Target, ribosomal-protein-alanine N-acetyltransferase from Lishizhenia: MIVKTTGPYKLLLLFPKDIHTLFKEQDKAYIMNFFGYSSEAEFEKLQRMHKEGMTTYRYSLALGVVQNEQGMTIGHTGYHIWNKDHRNAELFYSLKSDEYKRKGIMSSVVPLVLQVGFEHMKLHRVQARVAAWNTASIRLLEKLGFQKEGIHQQDYFYEGQFSDSICYSLLTEE

Starting binder, a nanobody: EVQLVESGGGVVQPGGSLRLSCVASRIDIRYYVMAWYRQTPGNQRDWLATINPSGNTNYADSVKGRFTVSRDNAKNTVYLQMNSLRPEDTALYYCRDVFYDYWGQGTLVTVSS

The site combines target helices (P111 to E119, and E142 to L144) with nearby loops and strands (G145 to Q147, and L170 to E173). Initially, the binder's CDR3 residues F99 and Y100 meet the first helix, while T50, N52 and N58 in CDR2 hydrogen-bond to the target backbone between E142 and F146.

Numbering is sequential along each chain, without an antibody scheme. Residues cited from 111 upward are the target's, and the others are the binder's. The parent sequence is the best design so far. All structures and outcomes are computed, not measured, so real binding may differ.

## Trial 1

Problem: What does V98I+Y100H in CDR3 do to predicted binding?

Solution: Predicted affinity is higher, and this becomes the parent sequence. The larger I98 rests against target P111 and L144, which valine only grazes. H100 keeps tyrosine's hydrogen bond to E119 and adds one to Q115. Elsewhere, the F99 backbone loses its bond to Q115, and the Y31 backbone gains one to T172. Fuller packing, histidine's polar fit or both could be responsible.

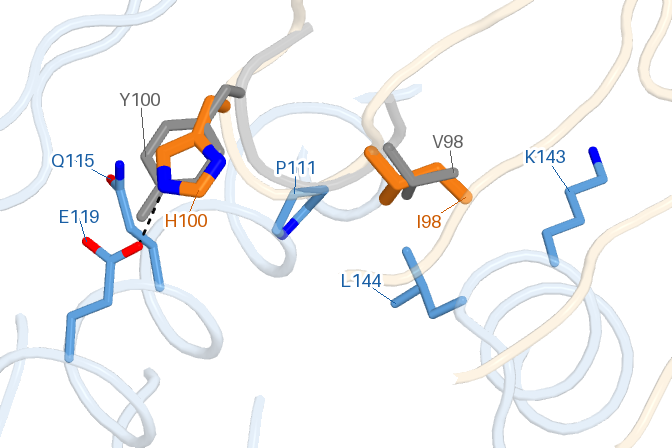
V98I+Y100H near target P111, Q115, E119 and L144, with old side chains gray, new ones orange and target residues blue. Each close-up shows one of several predicted models, with close polar atoms joined by dashes; the discussion ignores those that don't recur across predictions.

## Trial 2

Problem: How does N52V+H100L, replacing polar side chains in CDR2 and CDR3, fare?

Solution: It is predicted to impair binding severely. The variant cannot be placed reliably, so its contacts are unknown. In the parent sequence, N52 hydrogen-bonds to the target's G145 backbone, and H100 to Q115 and E119. Hydrocarbon side chains can make none of these bonds, a plausible cause.

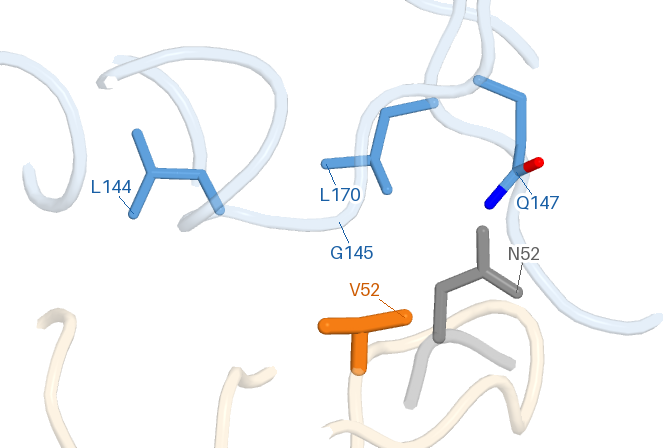
N52V beside target G145, Q147 and L170.

## Trial 3

Problem: What follows from N52Y+P53E+N58K in CDR2?

Solution: The calculation strongly disfavors it and yields no dependable binding geometry. P53 normally touches target T172, while the two asparagines bond to Q147 and the backbone of E142, G145 and F146. Bulky tyrosine and long lysine probably cannot reproduce this close network, though the individual effects are inseparable.

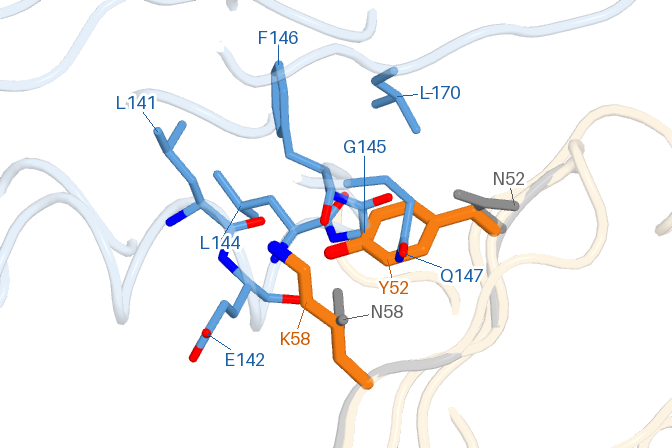
N52Y+N58K overlaid on the parent sequence's pose, with target E142, G145, F146 and Q147.

## Trial 4

Problem: How does D28E+P53M, in CDR1 and CDR2, compare with the parent sequence?

Solution: It is expected to be a stronger binder, and both changes are kept. Proline contacts only target T172, whereas flexible methionine also reaches the hydrophobic F118 and L170. Position 28 has no stable contact either way, making M53 the likelier contributor. The gain comes despite Y31 losing its T172 and E173 contacts, and H100 its packing against E119.

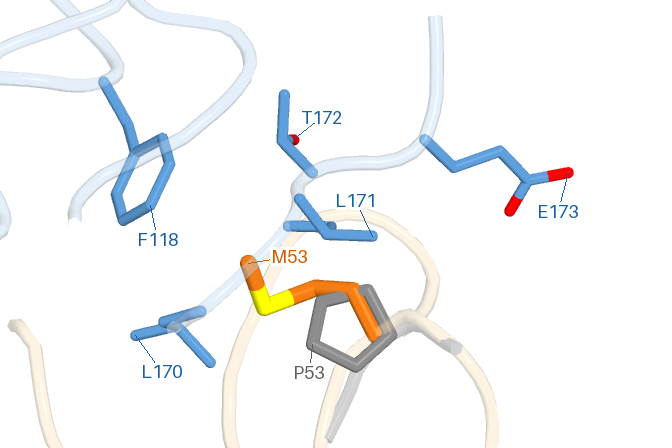
P53M with target F118, L170 and T172.

## Trial 5

Problem: Does shortening two CDR2 side chains through N56S+T57S matter?

Solution: Predicted affinity is about the same, so the parent sequence stays. S56 lies against target Q147 as asparagine does, and position 57 still only brushes it. Neither original side chain appears essential.

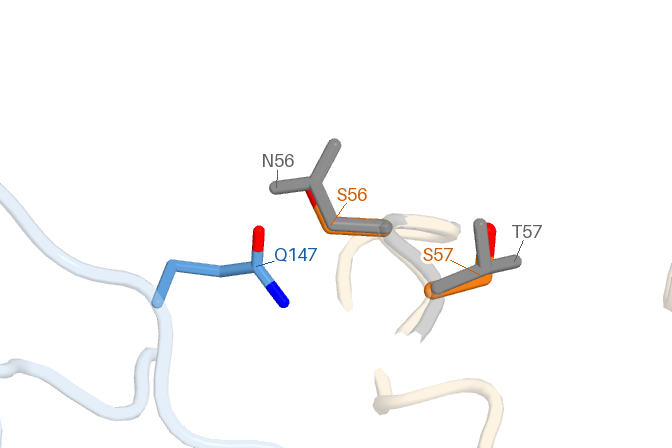
N56S+T57S next to target Q147.

## Trial 6

Problem: What is the effect of R30S+N56G, in CDR1 and CDR2?

Solution: The pair is predicted to be tolerated, without gain, and is not kept. Neither residue at 30 holds a target contact. G56 gives up most of the contact with Q147, while binder S54 gains a hydrogen bond to the L171 backbone, perhaps compensating.

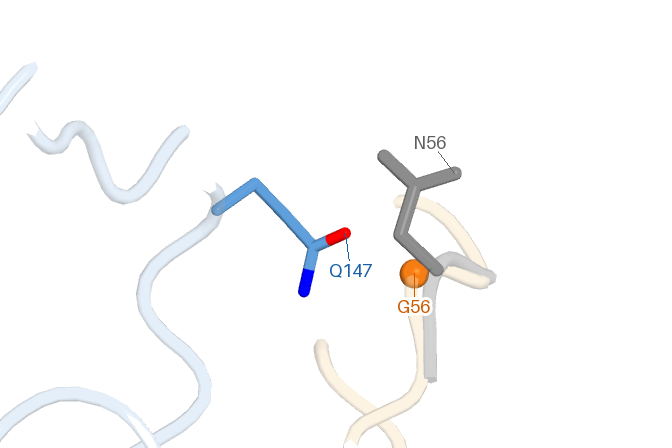
N56G next to target Q147.

## Trial 7

Problem: How does the calculation treat Y59D+F99Y, in CDR2 and CDR3?

Solution: The pair is disfavored. F99 sits among the target's hydrophobic L114, F118 and L170, and tyrosine loses the L170 contact. Its polar hydroxyl may suit this patch poorly. D59 loses only a glancing contact with R139, but could also contribute.

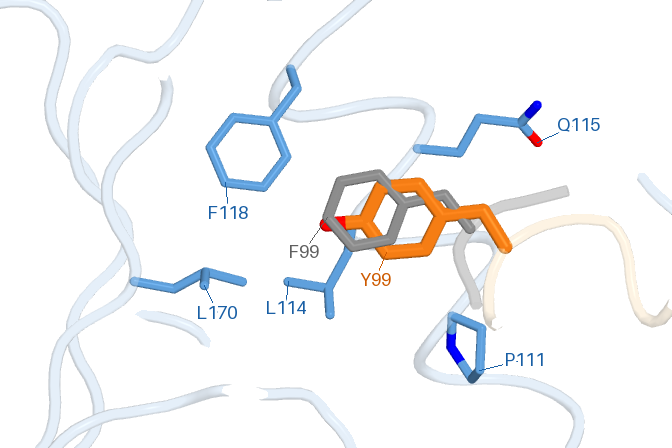
F99Y among target L114, F118 and L170.

## Trial 8

Problem: What happens when the same CDR3 change comes as S54P+F99Y?

Solution: Predicted affinity is far lower, and no trustworthy complex emerges. S54 scarcely meets target L171, but proline restricts the backbone and might distort CDR2. That could compound any cost of a hydroxyl near L114, F118 and L170.

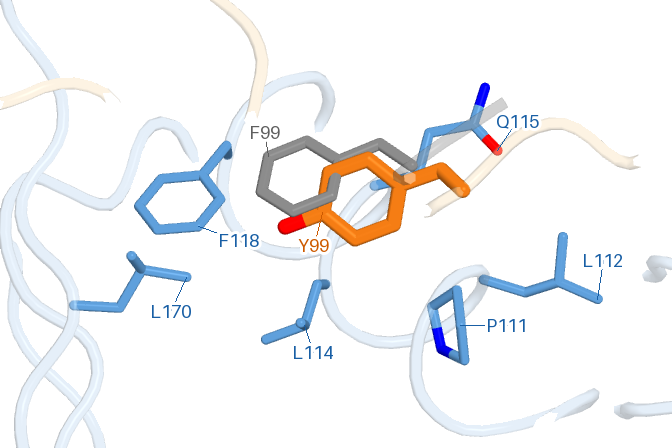
F99Y overlaid on the parent sequence's pose, with target L114, F118 and L170.

## Trial 9

Problem: What does T50V+N52R do in CDR2?

Solution: It is predicted to be very damaging, leaving the binder's placement uncertain. Valine resembles threonine in shape but lacks the hydroxyl that bonds to the target's K143 backbone. Arginine is probably too long to replace N52 against G145. Either loss could unsettle the loop.

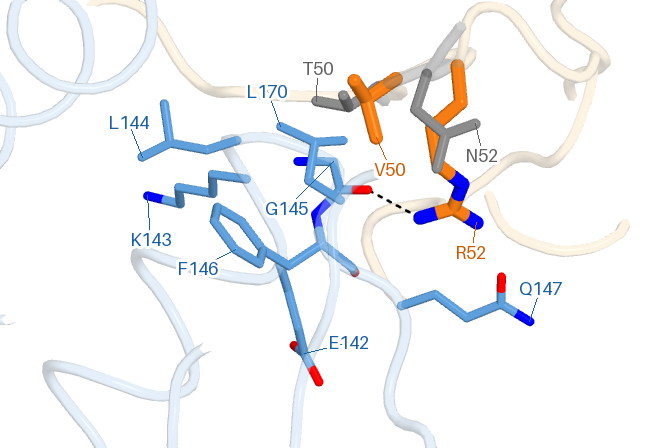
T50V+N52R with target K143, G145 and L170.

## Trial 10

Problem: How does M53S+H100D, in CDR2 and CDR3, affect the design?

Solution: This variant is expected to be a much weaker binder. S53 bonds to the target's L171 backbone but gives up methionine's packing with F118, L170 and T172. D100 loses Q115 and E119, plausibly repelled by the latter's negative charge. V33, T50 and N52 also lose packing, and new F99 contacts do not make up the difference.

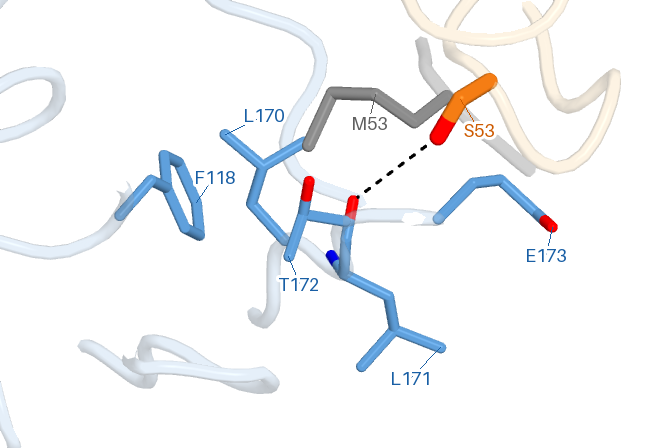
M53S with target F118, L170, L171 and T172.

## Trial 11

Problem: What about M53I+H100Y at the same positions?

Solution: Binding is predicted to be greatly impaired. Branched isoleucine meets target T172 and E173 but misses F118 and L170, suggesting that reach matters as well as hydrophobicity. Y100 bonds to E119 but not Q115, which pairs with the F99 backbone again. Both changes may contribute.

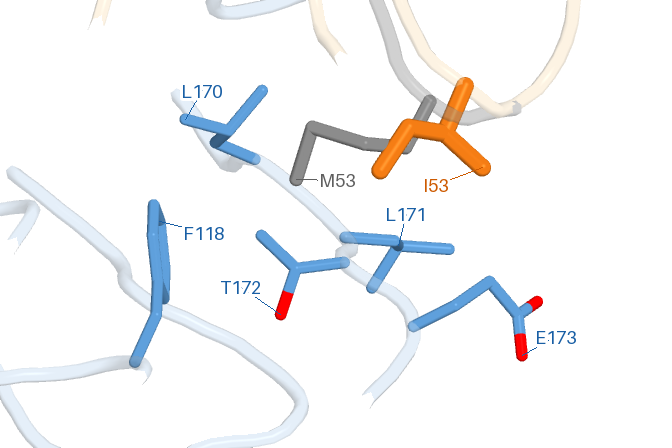
M53I with target F118, L170, T172 and E173.

## Trial 12

Problem: What results from shrinking CDR2 and CDR3 residues with S54G+I98V+F99S?

Solution: Predicted affinity is much lower. Position 54 remains marginal, and V98 shifts from target P111 to L144. The most conspicuous loss is at 99, where small, polar serine no longer covers L114, F118 and L170. The missing ring is the likeliest cause.

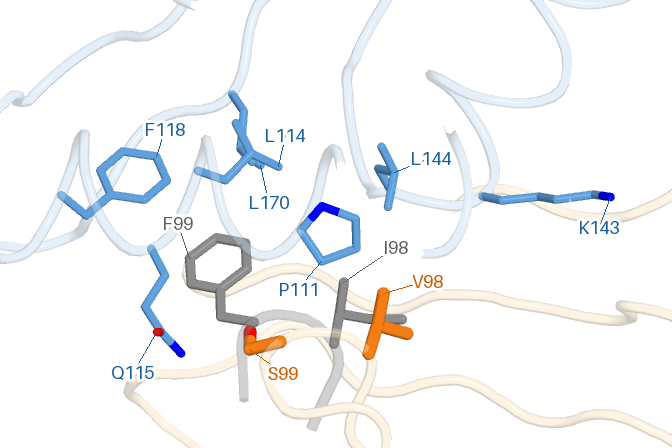
I98V+F99S with target P111, L114, F118, L144 and L170.

## Trial 13

Problem: How does V33G+S54R, in CDR1 and CDR2, fare?

Solution: It is heavily disfavored by the calculation, with no reliable bound arrangement. Glycine removes the side chain that rests on target L170, while arginine adds bulk and charge near L171. Either a cavity or crowding could explain the result.

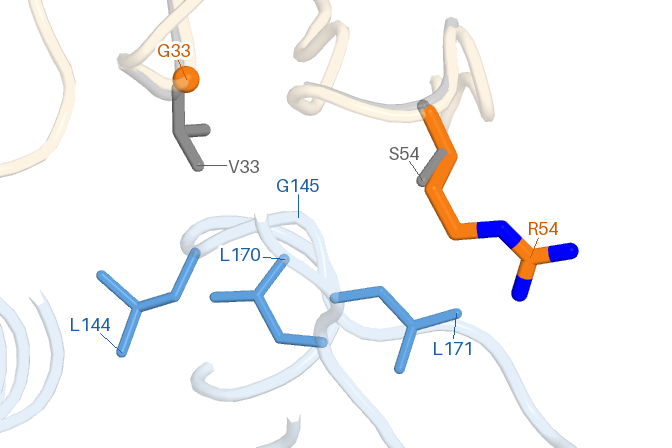
V33G+S54R overlaid on the parent sequence's pose, with target L170 and L171.

## Trial 14

Problem: What does Y32T+S54A+N56G do across CDR1 and CDR2?

Solution: The combination is predicted to improve binding and becomes the parent sequence. A54 settles against target L171, which serine only skims, and its methyl group plausibly suits leucine better. Binder R30 gains a salt bridge to E173. T32 loses a faint E119 contact, and G56 largely withdraws from Q147. N56G brings no net gain in trial 6, so A54 is an attractive explanation, though it is not isolated.

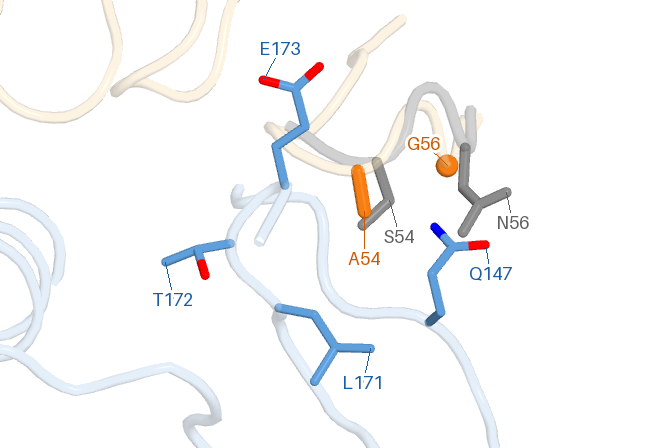
S54A+N56G with target Q147 and L171.

## Trial 15

Problem: Does Y31K+I98V, in CDR1 and CDR3, shift the prediction?

Solution: Predicted affinity is essentially unchanged, and the parent sequence stays. V98 retains the contact with target P111. K31 only grazes E174, where tyrosine has no stable partner, and the R30 salt bridge moves from E173 to E174. Isoleucine seems dispensable here, hinting that Y100H matters more in trial 1.

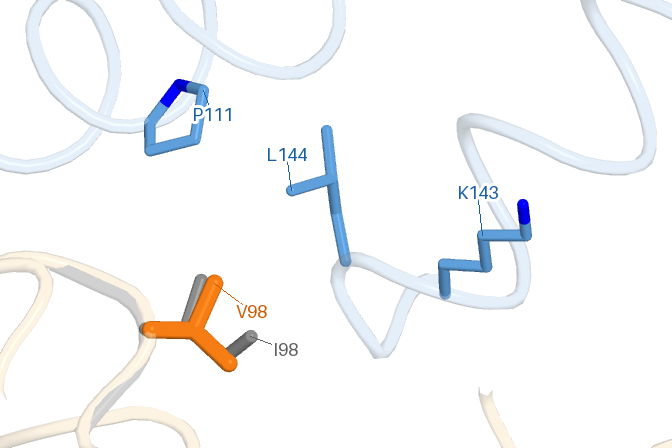
I98V with target P111, K143 and L144.

## Trial 16

Problem: What follows from R30T+V33R in CDR1?

Solution: A far weaker binder is expected, and its position on the target is unresolved. Threonine cannot form R30's salt bridge to E173, and R33 puts a long, charged group where valine meets L170. Trial 6 tolerates losing R30, which points toward V33R, although that parent sequence lacks the bridge.

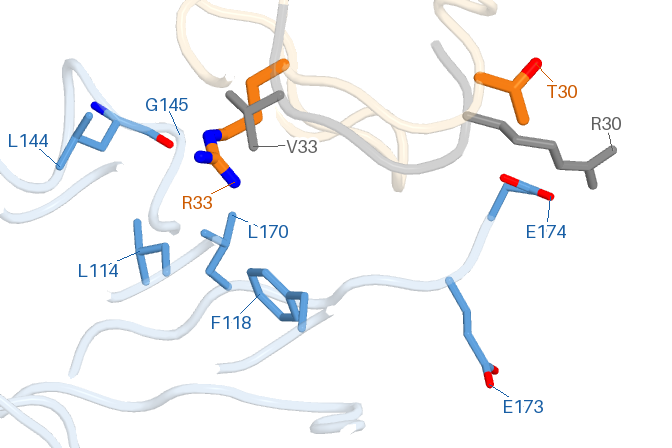
R30T+V33R with target L170, E173 and E174.

## Trial 17

Problem: How does V33W+A54N, in CDR1 and CDR2, compare?

Solution: The pair is predicted to be highly damaging, and the modelled complex is too uncertain to interpret. Tryptophan is hydrophobic but may overfill valine's space beside target L170, while asparagine puts a polar group by L171. Every replacement of V33 fares badly, suggesting a tight size requirement, but each comes with another change.

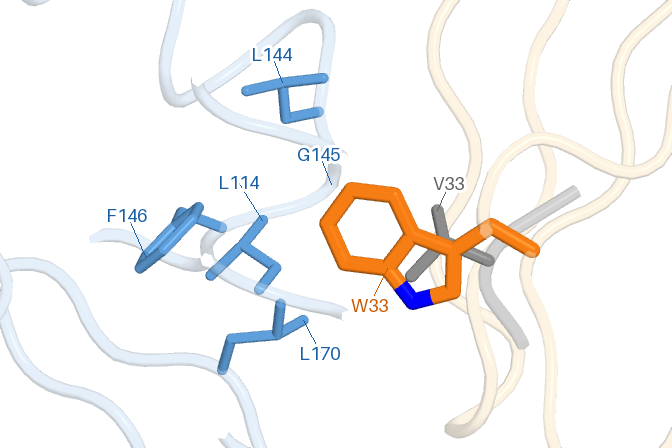
V33W with target L144, G145 and L170.

## Trial 18

Problem: What is the effect of G56S+F99Y, in CDR2 and CDR3?

Solution: Predicted affinity is sharply lower. S56 restores packing against target Q147, but Y99 loses Q115 and L170. Binder V33 also parts from L170, and H100 stops packing against Q115. Since trial 5 tolerates S56 and every F99Y variant is disfavored, the added hydroxyl is the probable cause.

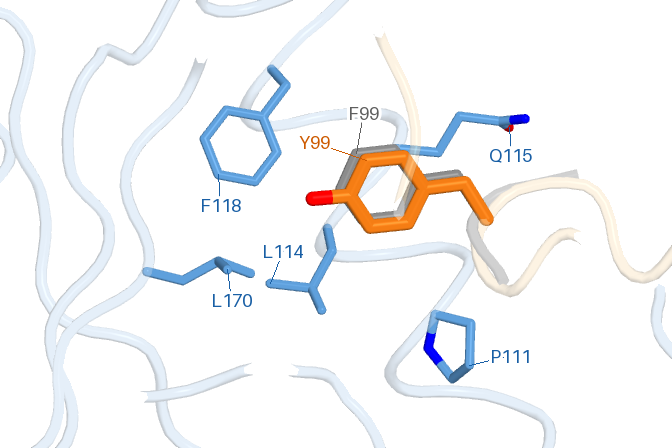
F99Y with target L114, Q115, F118 and L170.

## What the target wants

The best design comes from trial 14. It carries D28E+Y32T+P53M+S54A+N56G+V98I+Y100H, has a confidently modelled interface, and is expected to be a much stronger binder than the start.

Final sequence: EVQLVESGGGVVQPGGSLRLSCVASRIEIRYTVMAWYRQTPGNQRDWLATINMAGGTNYADSVKGRFTVSRDNAKNTVYLQMNSLRPEDTALYYCRDIFHDYWGQGTLVTVSS

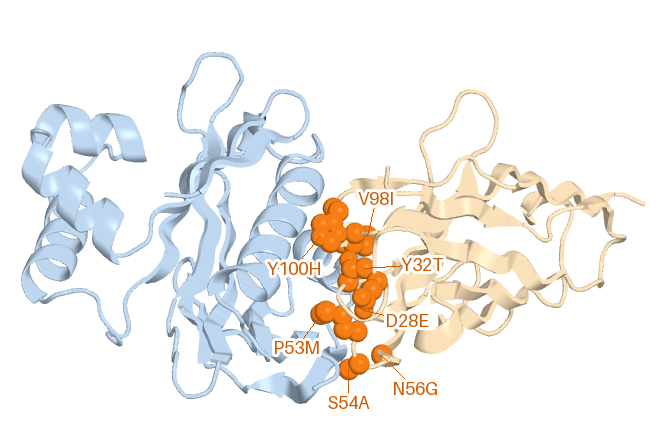
The final complex, with the target pale blue, the binder pale orange and side chains that differ from the start as orange spheres.

The predictions favor a close hydrophobic fit around target L114, F118, L170 and L171. On the binder, that means phenylalanine at 99, compact valine at 33, long, flexible methionine at 53 and small alanine at 54. Because changes are always combined, these individual preferences are inferences.

Beside that patch, they favor short polar side chains: T50, N52 and N58 to hydrogen-bond with the target backbone from E142 to F146, and H100 to meet Q115 and E119. Framework W47 lies against E142 and K143 but is untested, and R30 can pair with the acidic E173 or E174. There appears to be latitude at binder positions 31, 56 and 57, and for valine or isoleucine at 98.

The predictions argue against tyrosine or serine at 99, emptying or enlarging position 33, shortening M53, and putting proline or larger polar residues at 54. They also disfavor designs that place aspartate or leucine at 100, or that give up CDR2's hydrogen bonds to the target backbone.